A phenylalanine sat in a loop of the target, with a proline on one side and a cysteine and another proline on the other. The target was an aromatic ring hydroxylase from the Parcubacteria group, and facing that loop was a 92-residue minibinder. All structures and binding changes here were predicted by computer, and none was measured at the bench.

The target sequence was: METDTIITQLQTVKDPEIGLDVYSLGLIYEIKPDGEAVSLTITYTTPFCPYGEQMKEDIREAVKQAGASPVEIEVTFDPPWQPPSDLRELLGV

The binder started as: QSLLDFILEEYKDDPDIREIAIKAYNRAEKEFERRYGGKFKSEYARMNAFIVILFKEFVRVYKEKFGPDADEIEIFAKLHKPVKLYMIIGAQ

Backbone model:
Amino acid sequence: METDTIITQLQTVKDPEIGLDVYSLGLIYEIKPDGEAVSLTITYTTPFCPYGEQMKEDIREAVKQAGASPVEIEVTFDPPWQPPSDLRELLGV
Amino acid sequence: QSLLDFILEEYKDDPDIREIAIKAYNRAEKEFERRYGGKFKSEYARMNAFIVILFKEFVRVYKEKFGPDADEIEIFAKLHKPVKLYMIIGAQ
């Protein structure tokens, strides 16, 4: 499975608070394809994200749309999220 | 511009949330100092530790004002956006 195809689908999943996609926000720590199976390691901007479960399921569905089966997702806060260096530019600030 | 400033700007028209935020922020500062008192590995590590305490105090103060049955997910949502914006823009 091509990682670029997975990334393209992840870019369709928007953060509900600021309108950028989960990949551009730096929430995807690792993408590990193995045949048709895909394992992801993801994070949220804080451990108190009220949208975490919804975003995780949206990510799962997006990766399935790329052709993955099964999809496994691990959520971690180690390391804690830091905004990517280009994020301020993407937001226009 | 402080983290508290980001929260108060989000809620400039909501005196109840502004009061809760101020009380919670003051409590979080005191609890943070009591718990940690010292230096962290980085300013970002320090900020993340403070944010954890702030969310907990915000929930506590919110429930003191509006009752214990308030939905914590909805309370988190009130604080989460301005905190995220601070982390992106204000933590310089």
């Amino acid at each position: 499975m091509e990682t670029d195809t997975i990334i393209t689908q992840l870019q369709t999943v928007k953060d509900p608070e600021i309108g950028l996609d989960v990949y551009s926000l730096g929430l995807i720590y690792e993408i590990k394809p193995d045949g048709e199976a895909v394992s992801l390691t993801i994070t949220y901007t804080t451990p108190f994200c009220p949208y975490g479960e919804q975003m995780k399921e949206d990510i799962r569905e997006a990766v399935k749309q790329a052709g993955a089966s099964p999809v496994e997702i691990e959520v971690t806060f180690d390391p804690p999220w830091q905004p990517p260096s280009d994020l301020r530019e993407l937001l226009g600030v | 511009q402080s983290l508290l400033d980001f929260i108060l700007e989000e809620y400039k028209d909501d005196p109840d949330i502004r009061e809760i935020a101020i009380k919670a922020y003051n409590r979080a500062e005191k609890e943070f100092e009591r718990r940690y008192g010292g230096k962290f590995k980085s300013e970002y590590a320090r900020m993340n530790a403070f944010i954890v305490i702030l969310f907990k105090e915000f929930v506590r103060v919110y429930k003191e004002k509006f009752g214990p049955d308030a939905d914590e997910i909805e309370i988190f949502a009130k604080l989460h956006k301005p905190v995220k914006l601070y982390m992106i823009i204000g933590a310089q």

From the binder's third helix, Val52 and Phe55 met that phenylalanine, target Phe48, while Tyr44 lay against target Gln82 and Pro83. The fourth helix supplied most other contacts. Each step began from the best design so far, the parent sequence.

The first step, F66M, scored about level with the parent sequence, which was retained. Neither side chain at this third-helix position made lasting contact with the target.

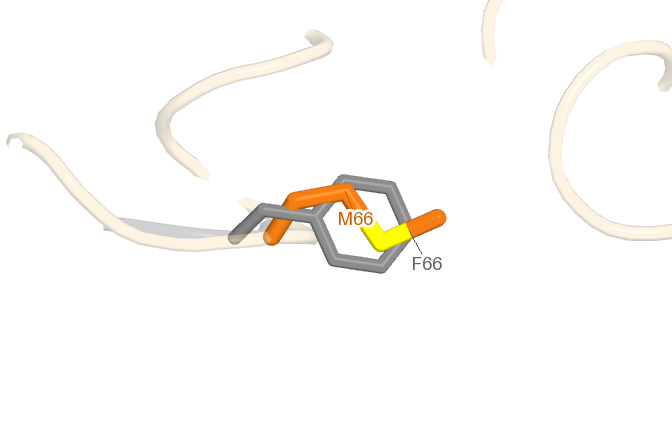
F66M, with no target residue near enough to draw; close-ups show old side chains in gray, new ones in orange and target residues in blue. These views use one predicted model apiece and draw its polar contacts as dashes; the discussion ignores those that don't recur across predictions.

K81N was expected to reduce affinity sharply. Binder Lys81, on the fourth helix, had rested against target Glu17 and made a backbone hydrogen bond to it. With asparagine the binder could not be placed reliably, perhaps because the shorter, neutral side chain suited that acidic neighbour less well.

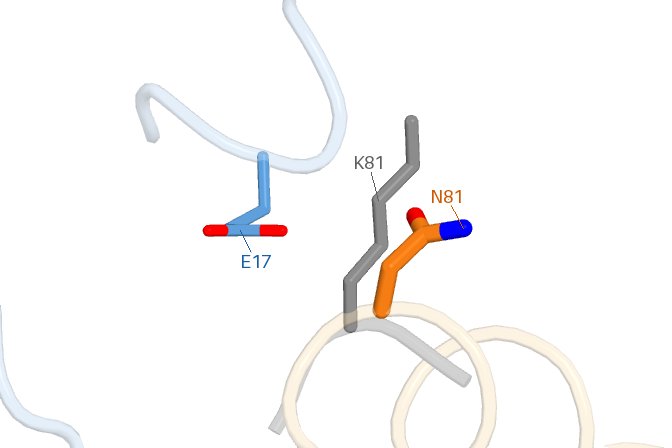
K81N beside target Glu17.

K81I/M87S also scored far below the parent sequence. It altered both the Glu17 contact and binder Met87, which had lain against target Trp81. The binding geometry became uncertain, and either substitution could have been responsible.

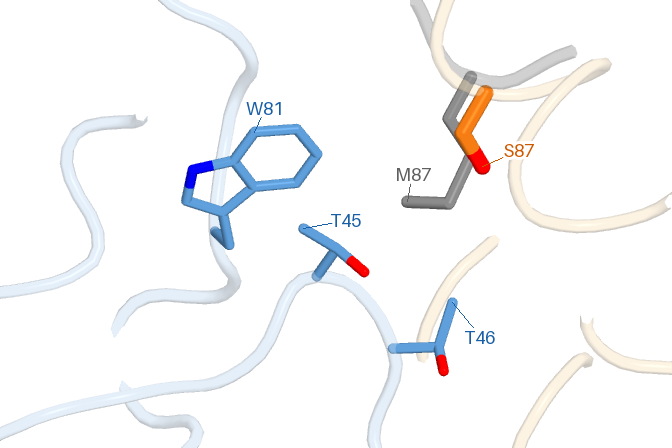
M87S with target Thr45, Thr46 and Trp81.

For K84G/I89Q, the prediction was a large loss of affinity. Binder Lys84 had formed salt bridges with target Asp15 and Glu17, and Ile89 a backbone hydrogen bond to target Arg88. Glycine cannot form those bridges and tends to loosen helices, which may explain why no clear complex emerged, though I89Q could have contributed.

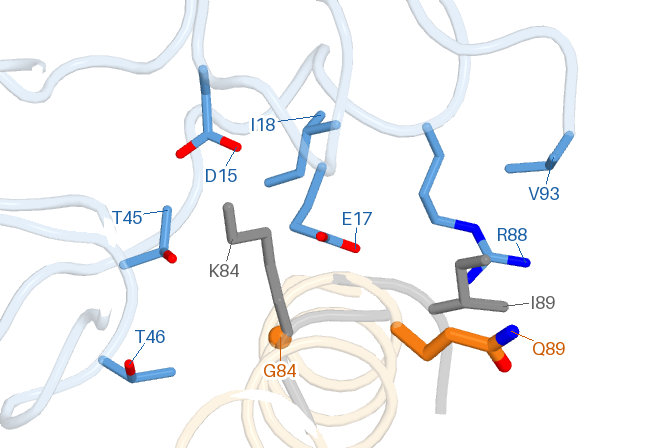
K84G/I89Q with target Asp15, Glu17, Ile18, Thr45, Thr46, Arg88 and Val93.

K81R/I88G fell far below the parent sequence. Arginine preserved the charge near target Glu17, but glycine removed the side chain that had nestled among target Trp81, Leu87 and Leu91. That lost hydrophobic contact was a plausible, unproven cause of the uncertain placement.

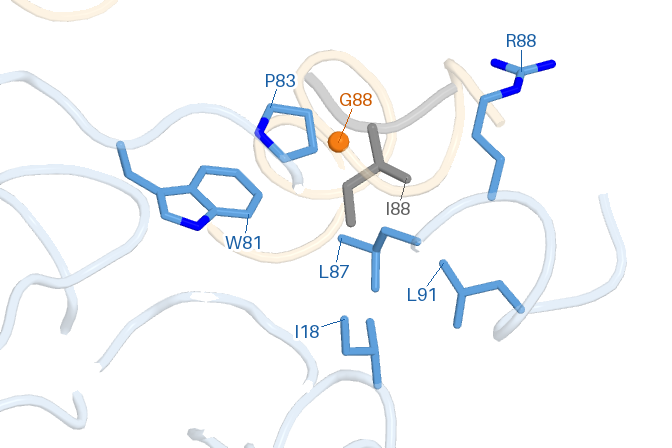
I88G laid onto the earlier pose, near target Trp81, Leu87, Arg88 and Leu91.

Next came Y44Q/Q92Y, expected to reduce affinity greatly. It replaced the binder's ring against target Gln82 and Pro83, along with its terminal glutamine against target Arg88. No dependable arrangement remained, and the two effects could not be separated.

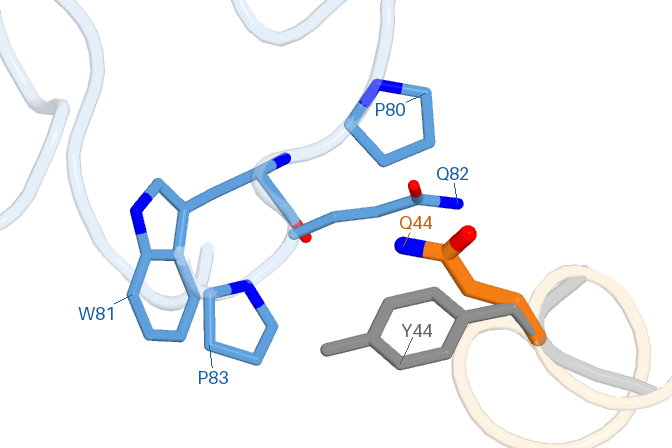
Y44Q laid onto the earlier pose, near target Pro80, Trp81, Gln82 and Pro83.

N48R/I51V scored far lower too. Binder Asn48 had only grazed target Pro80, and Ile51 had just brushed target Thr46 and Phe48. Such faint contacts did not explain the size of the drop.

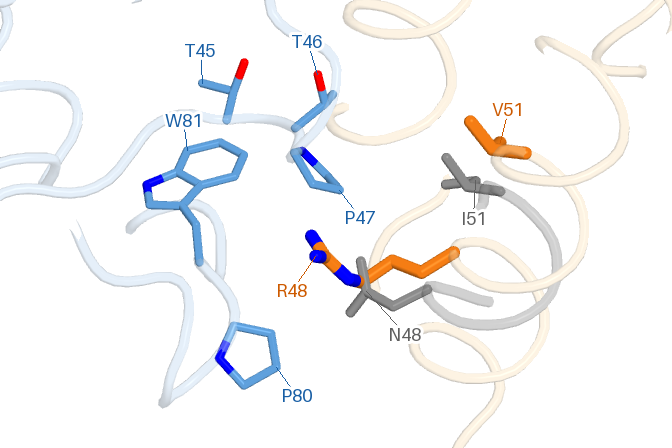
N48R/I51V with target Thr45, Thr46, Pro47, Pro80 and Trp81.

With F55M, predicted affinity dropped steeply. Binder Phe55 had leaned on target Phe48, and methionine left the docking unresolved, suggesting that the aromatic ring mattered in these surroundings.

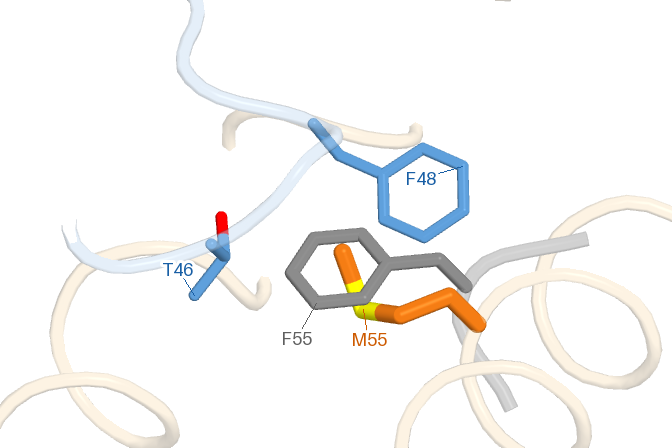
F55M beside target Thr46 and Phe48.

A77V/M87F landed far below the parent sequence. Binder Ala77 had fitted against target Pro50, and Met87 against target Trp81. Both replacements were bulkier and may have crowded the interface, but there was no trustworthy structure to check.

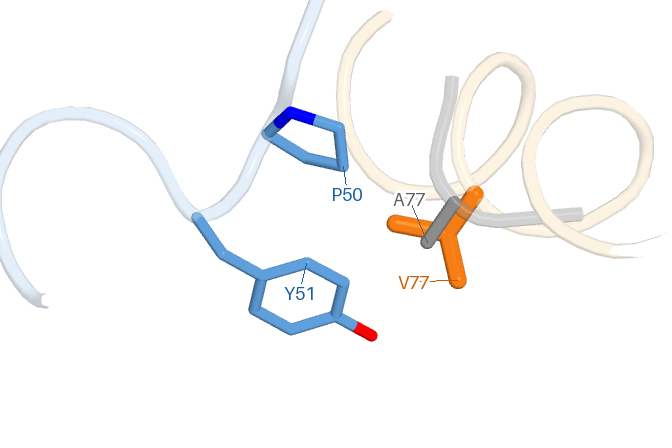
A77V near target Pro50 and Tyr51.

H80Q was expected to reduce affinity severely. Binder His80 had hydrogen-bonded to target Glu17, Thr45 and Thr46 while touching Cys49 and Pro50. Glutamine can also form hydrogen bonds, yet it gave no settled binding mode, so the ring's shape probably counted.

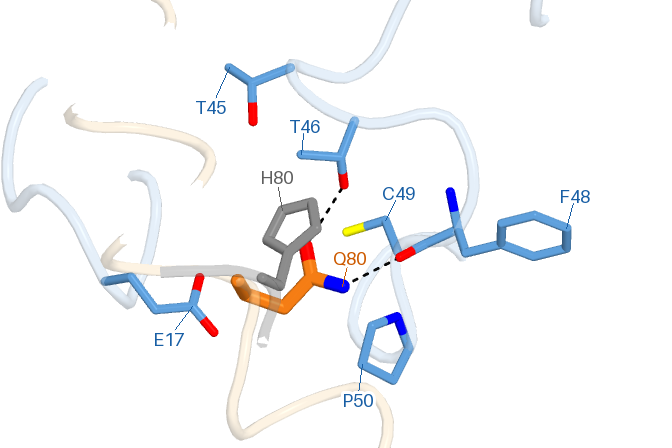
H80Q among target Glu17, Thr45, Thr46, Phe48, Cys49 and Pro50.

K84E/I89L scored above the parent sequence and replaced it. Binder Glu84 gave up the salt bridges and brought a negative charge close to target Asp15 and Glu17, normally a penalty. However, it stayed against target Ile18 and gained a hydrogen bond to Thr45. Binder Leu89 kept the backbone bond to target Arg88 and reached Val93. These gains may have outweighed the repulsion, though neither substitution could be credited alone.

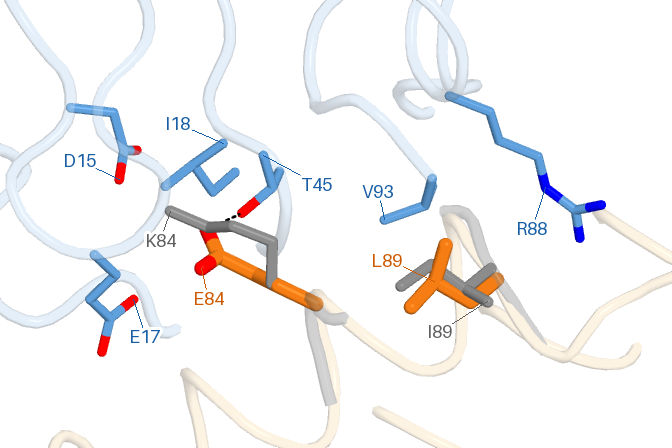
K84E/I89L with target Asp15, Glu17, Ile18, Thr45, Arg88 and Val93.

V52L/K56M was expected to reduce affinity and was dropped. Binder Leu52 touched target Pro47 as well as Phe48, and Met56 reached Phe48 where lysine had made no steady contact. The added contacts did not account for the decline.

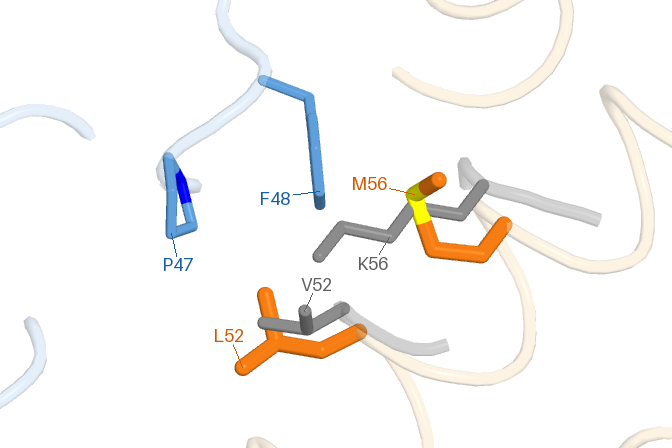
V52L/K56M beside target Pro47 and Phe48.

K63R/I73Y was expected to enhance affinity, and both substitutions were carried forward. Binder position 63 still had no regular partner, while Tyr73 lay on target Pro50 as isoleucine had. Elsewhere, binder Leu89 settled against target Arg88. Its place at the interface made tyrosine the likelier contributor, but it was not tested alone.

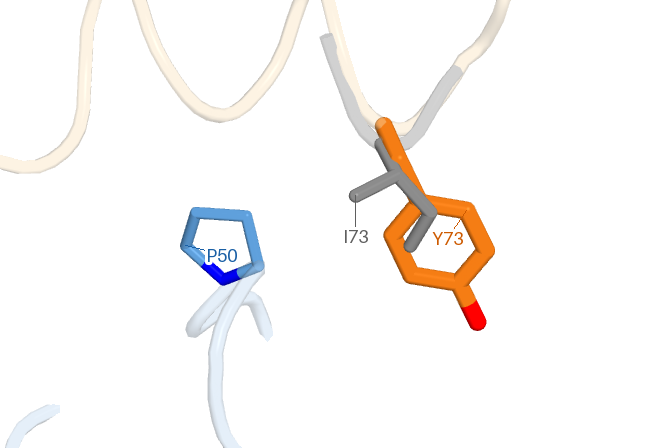
I73Y beside target Pro50.

V52E scored higher than the parent sequence and was kept. Like valine, binder Glu52 touched target Phe48, so the contacts offered no clear explanation. Possibly its carbon chain served the ring while its charged tip faced water.

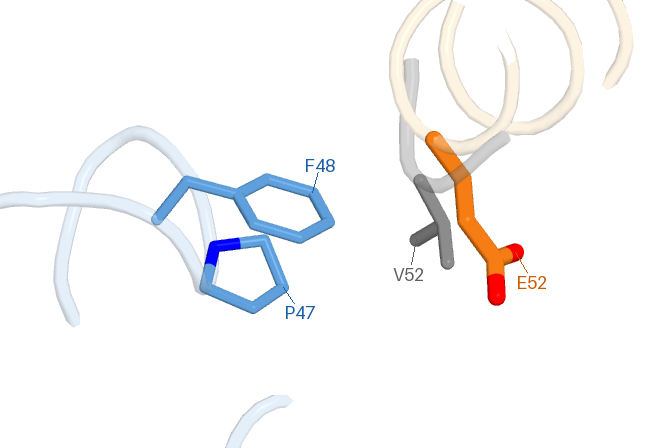
V52E near target Pro47 and Phe48.

F55M/F76K raised predicted affinity and became the parent sequence. Both new side chains still met target Phe48, but their neighbours rearranged. Binder Tyr73 left target Pro50 for Phe48 and hydrogen-bonded to the backbone of Cys49. Binder His80 gained contact with Phe48 and lost its bond to target Glu17, while binder Glu52 lost contact with Phe48. F55M alone had scored far below the starting design, so its effect apparently depended on Lys76 or on the substitutions adopted in between.

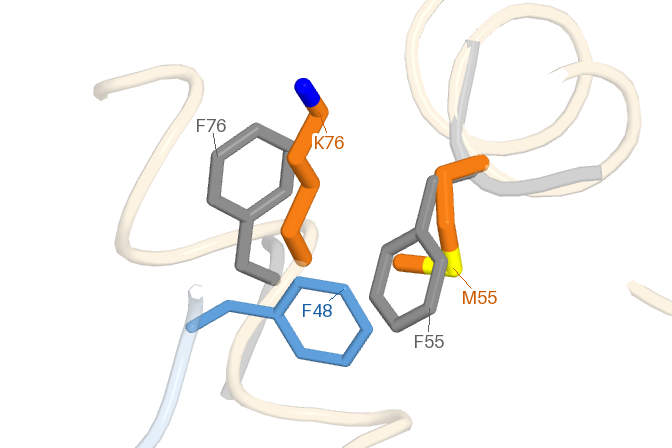
F55M/F76K around target Phe48, with the old binder laid onto the new pose.

E9K/I75V left expected affinity essentially unchanged and was not adopted. Neither binder position, on the first and fourth helices respectively, engaged the target steadily. A new backbone hydrogen bond from binder Ala91 to target Arg88 brought no evident benefit.

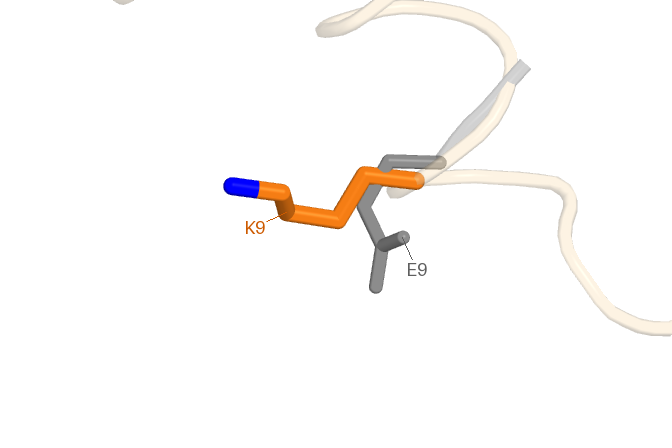
E9K from the E9K/I75V pair, with no target residue near enough to draw.

E9K by itself scored on a par with the parent sequence, which stood. Neither glutamate nor lysine there had a persistent partner on the target.

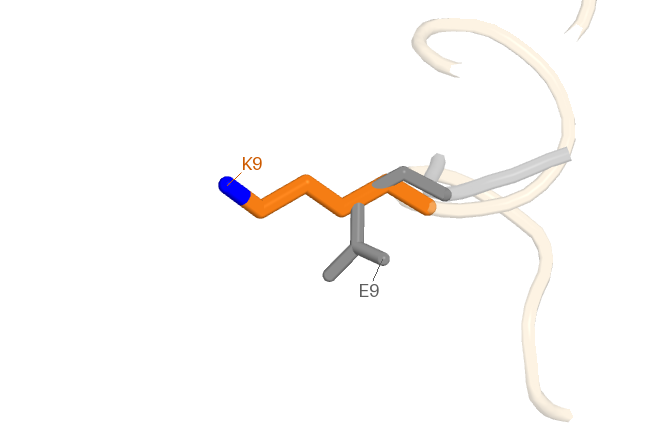
E9K alone, with no target residue within drawing range.

The best design therefore carried V52E/F55M/K63R/I73Y/F76K/K84E/I89L. It scored far above the start, with a confidently predicted interface.

Its sequence was: QSLLDFILEEYKDDPDIREIAIKAYNRAEKEFERRYGGKFKSEYARMNAFIEILMKEFVRVYREKFGPDADEYEIKAKLHKPVELYMILGAQ

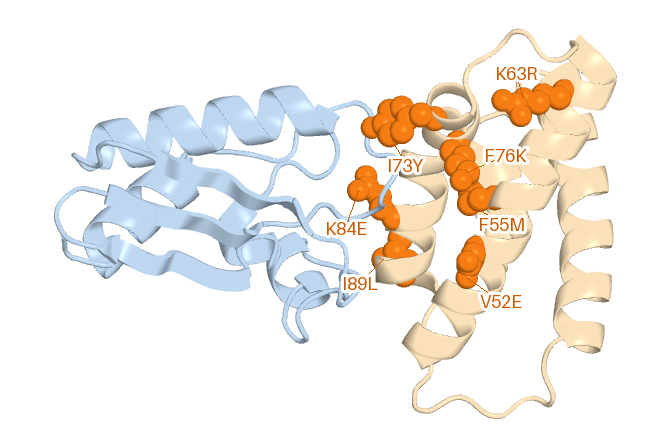
The final complex, with the target in pale blue, the binder in pale orange and side chains that differ from the start as orange spheres.

So what did this target want from a binder? The predictions favored surrounding target Phe48 with rings and aliphatic chains, here binder Met55, Tyr73, Lys76, His80 and Val83. Along the same loop they favored hydrogen-bonding side chains: binder His80 to target Thr46, Tyr73 to the Cys49 backbone and, in company with Leu89, Glu84 to Thr45. Hydrophobic binder residues Met87, Ile88 and Leu89 covered target Trp81, Leu87 and Val93. The best binder also kept aromatic Tyr44 against target Gln82 and Pro83, small Ala77 against Pro50, and Lys81 against Glu17.

The clearest substitutions to avoid were H80Q and K81N, along with F55M in its original surroundings. Paired substitutions argued, less directly, against glycine in the fourth helix, extra bulk at binder positions 77 and 87, and combining Leu52 with Met56.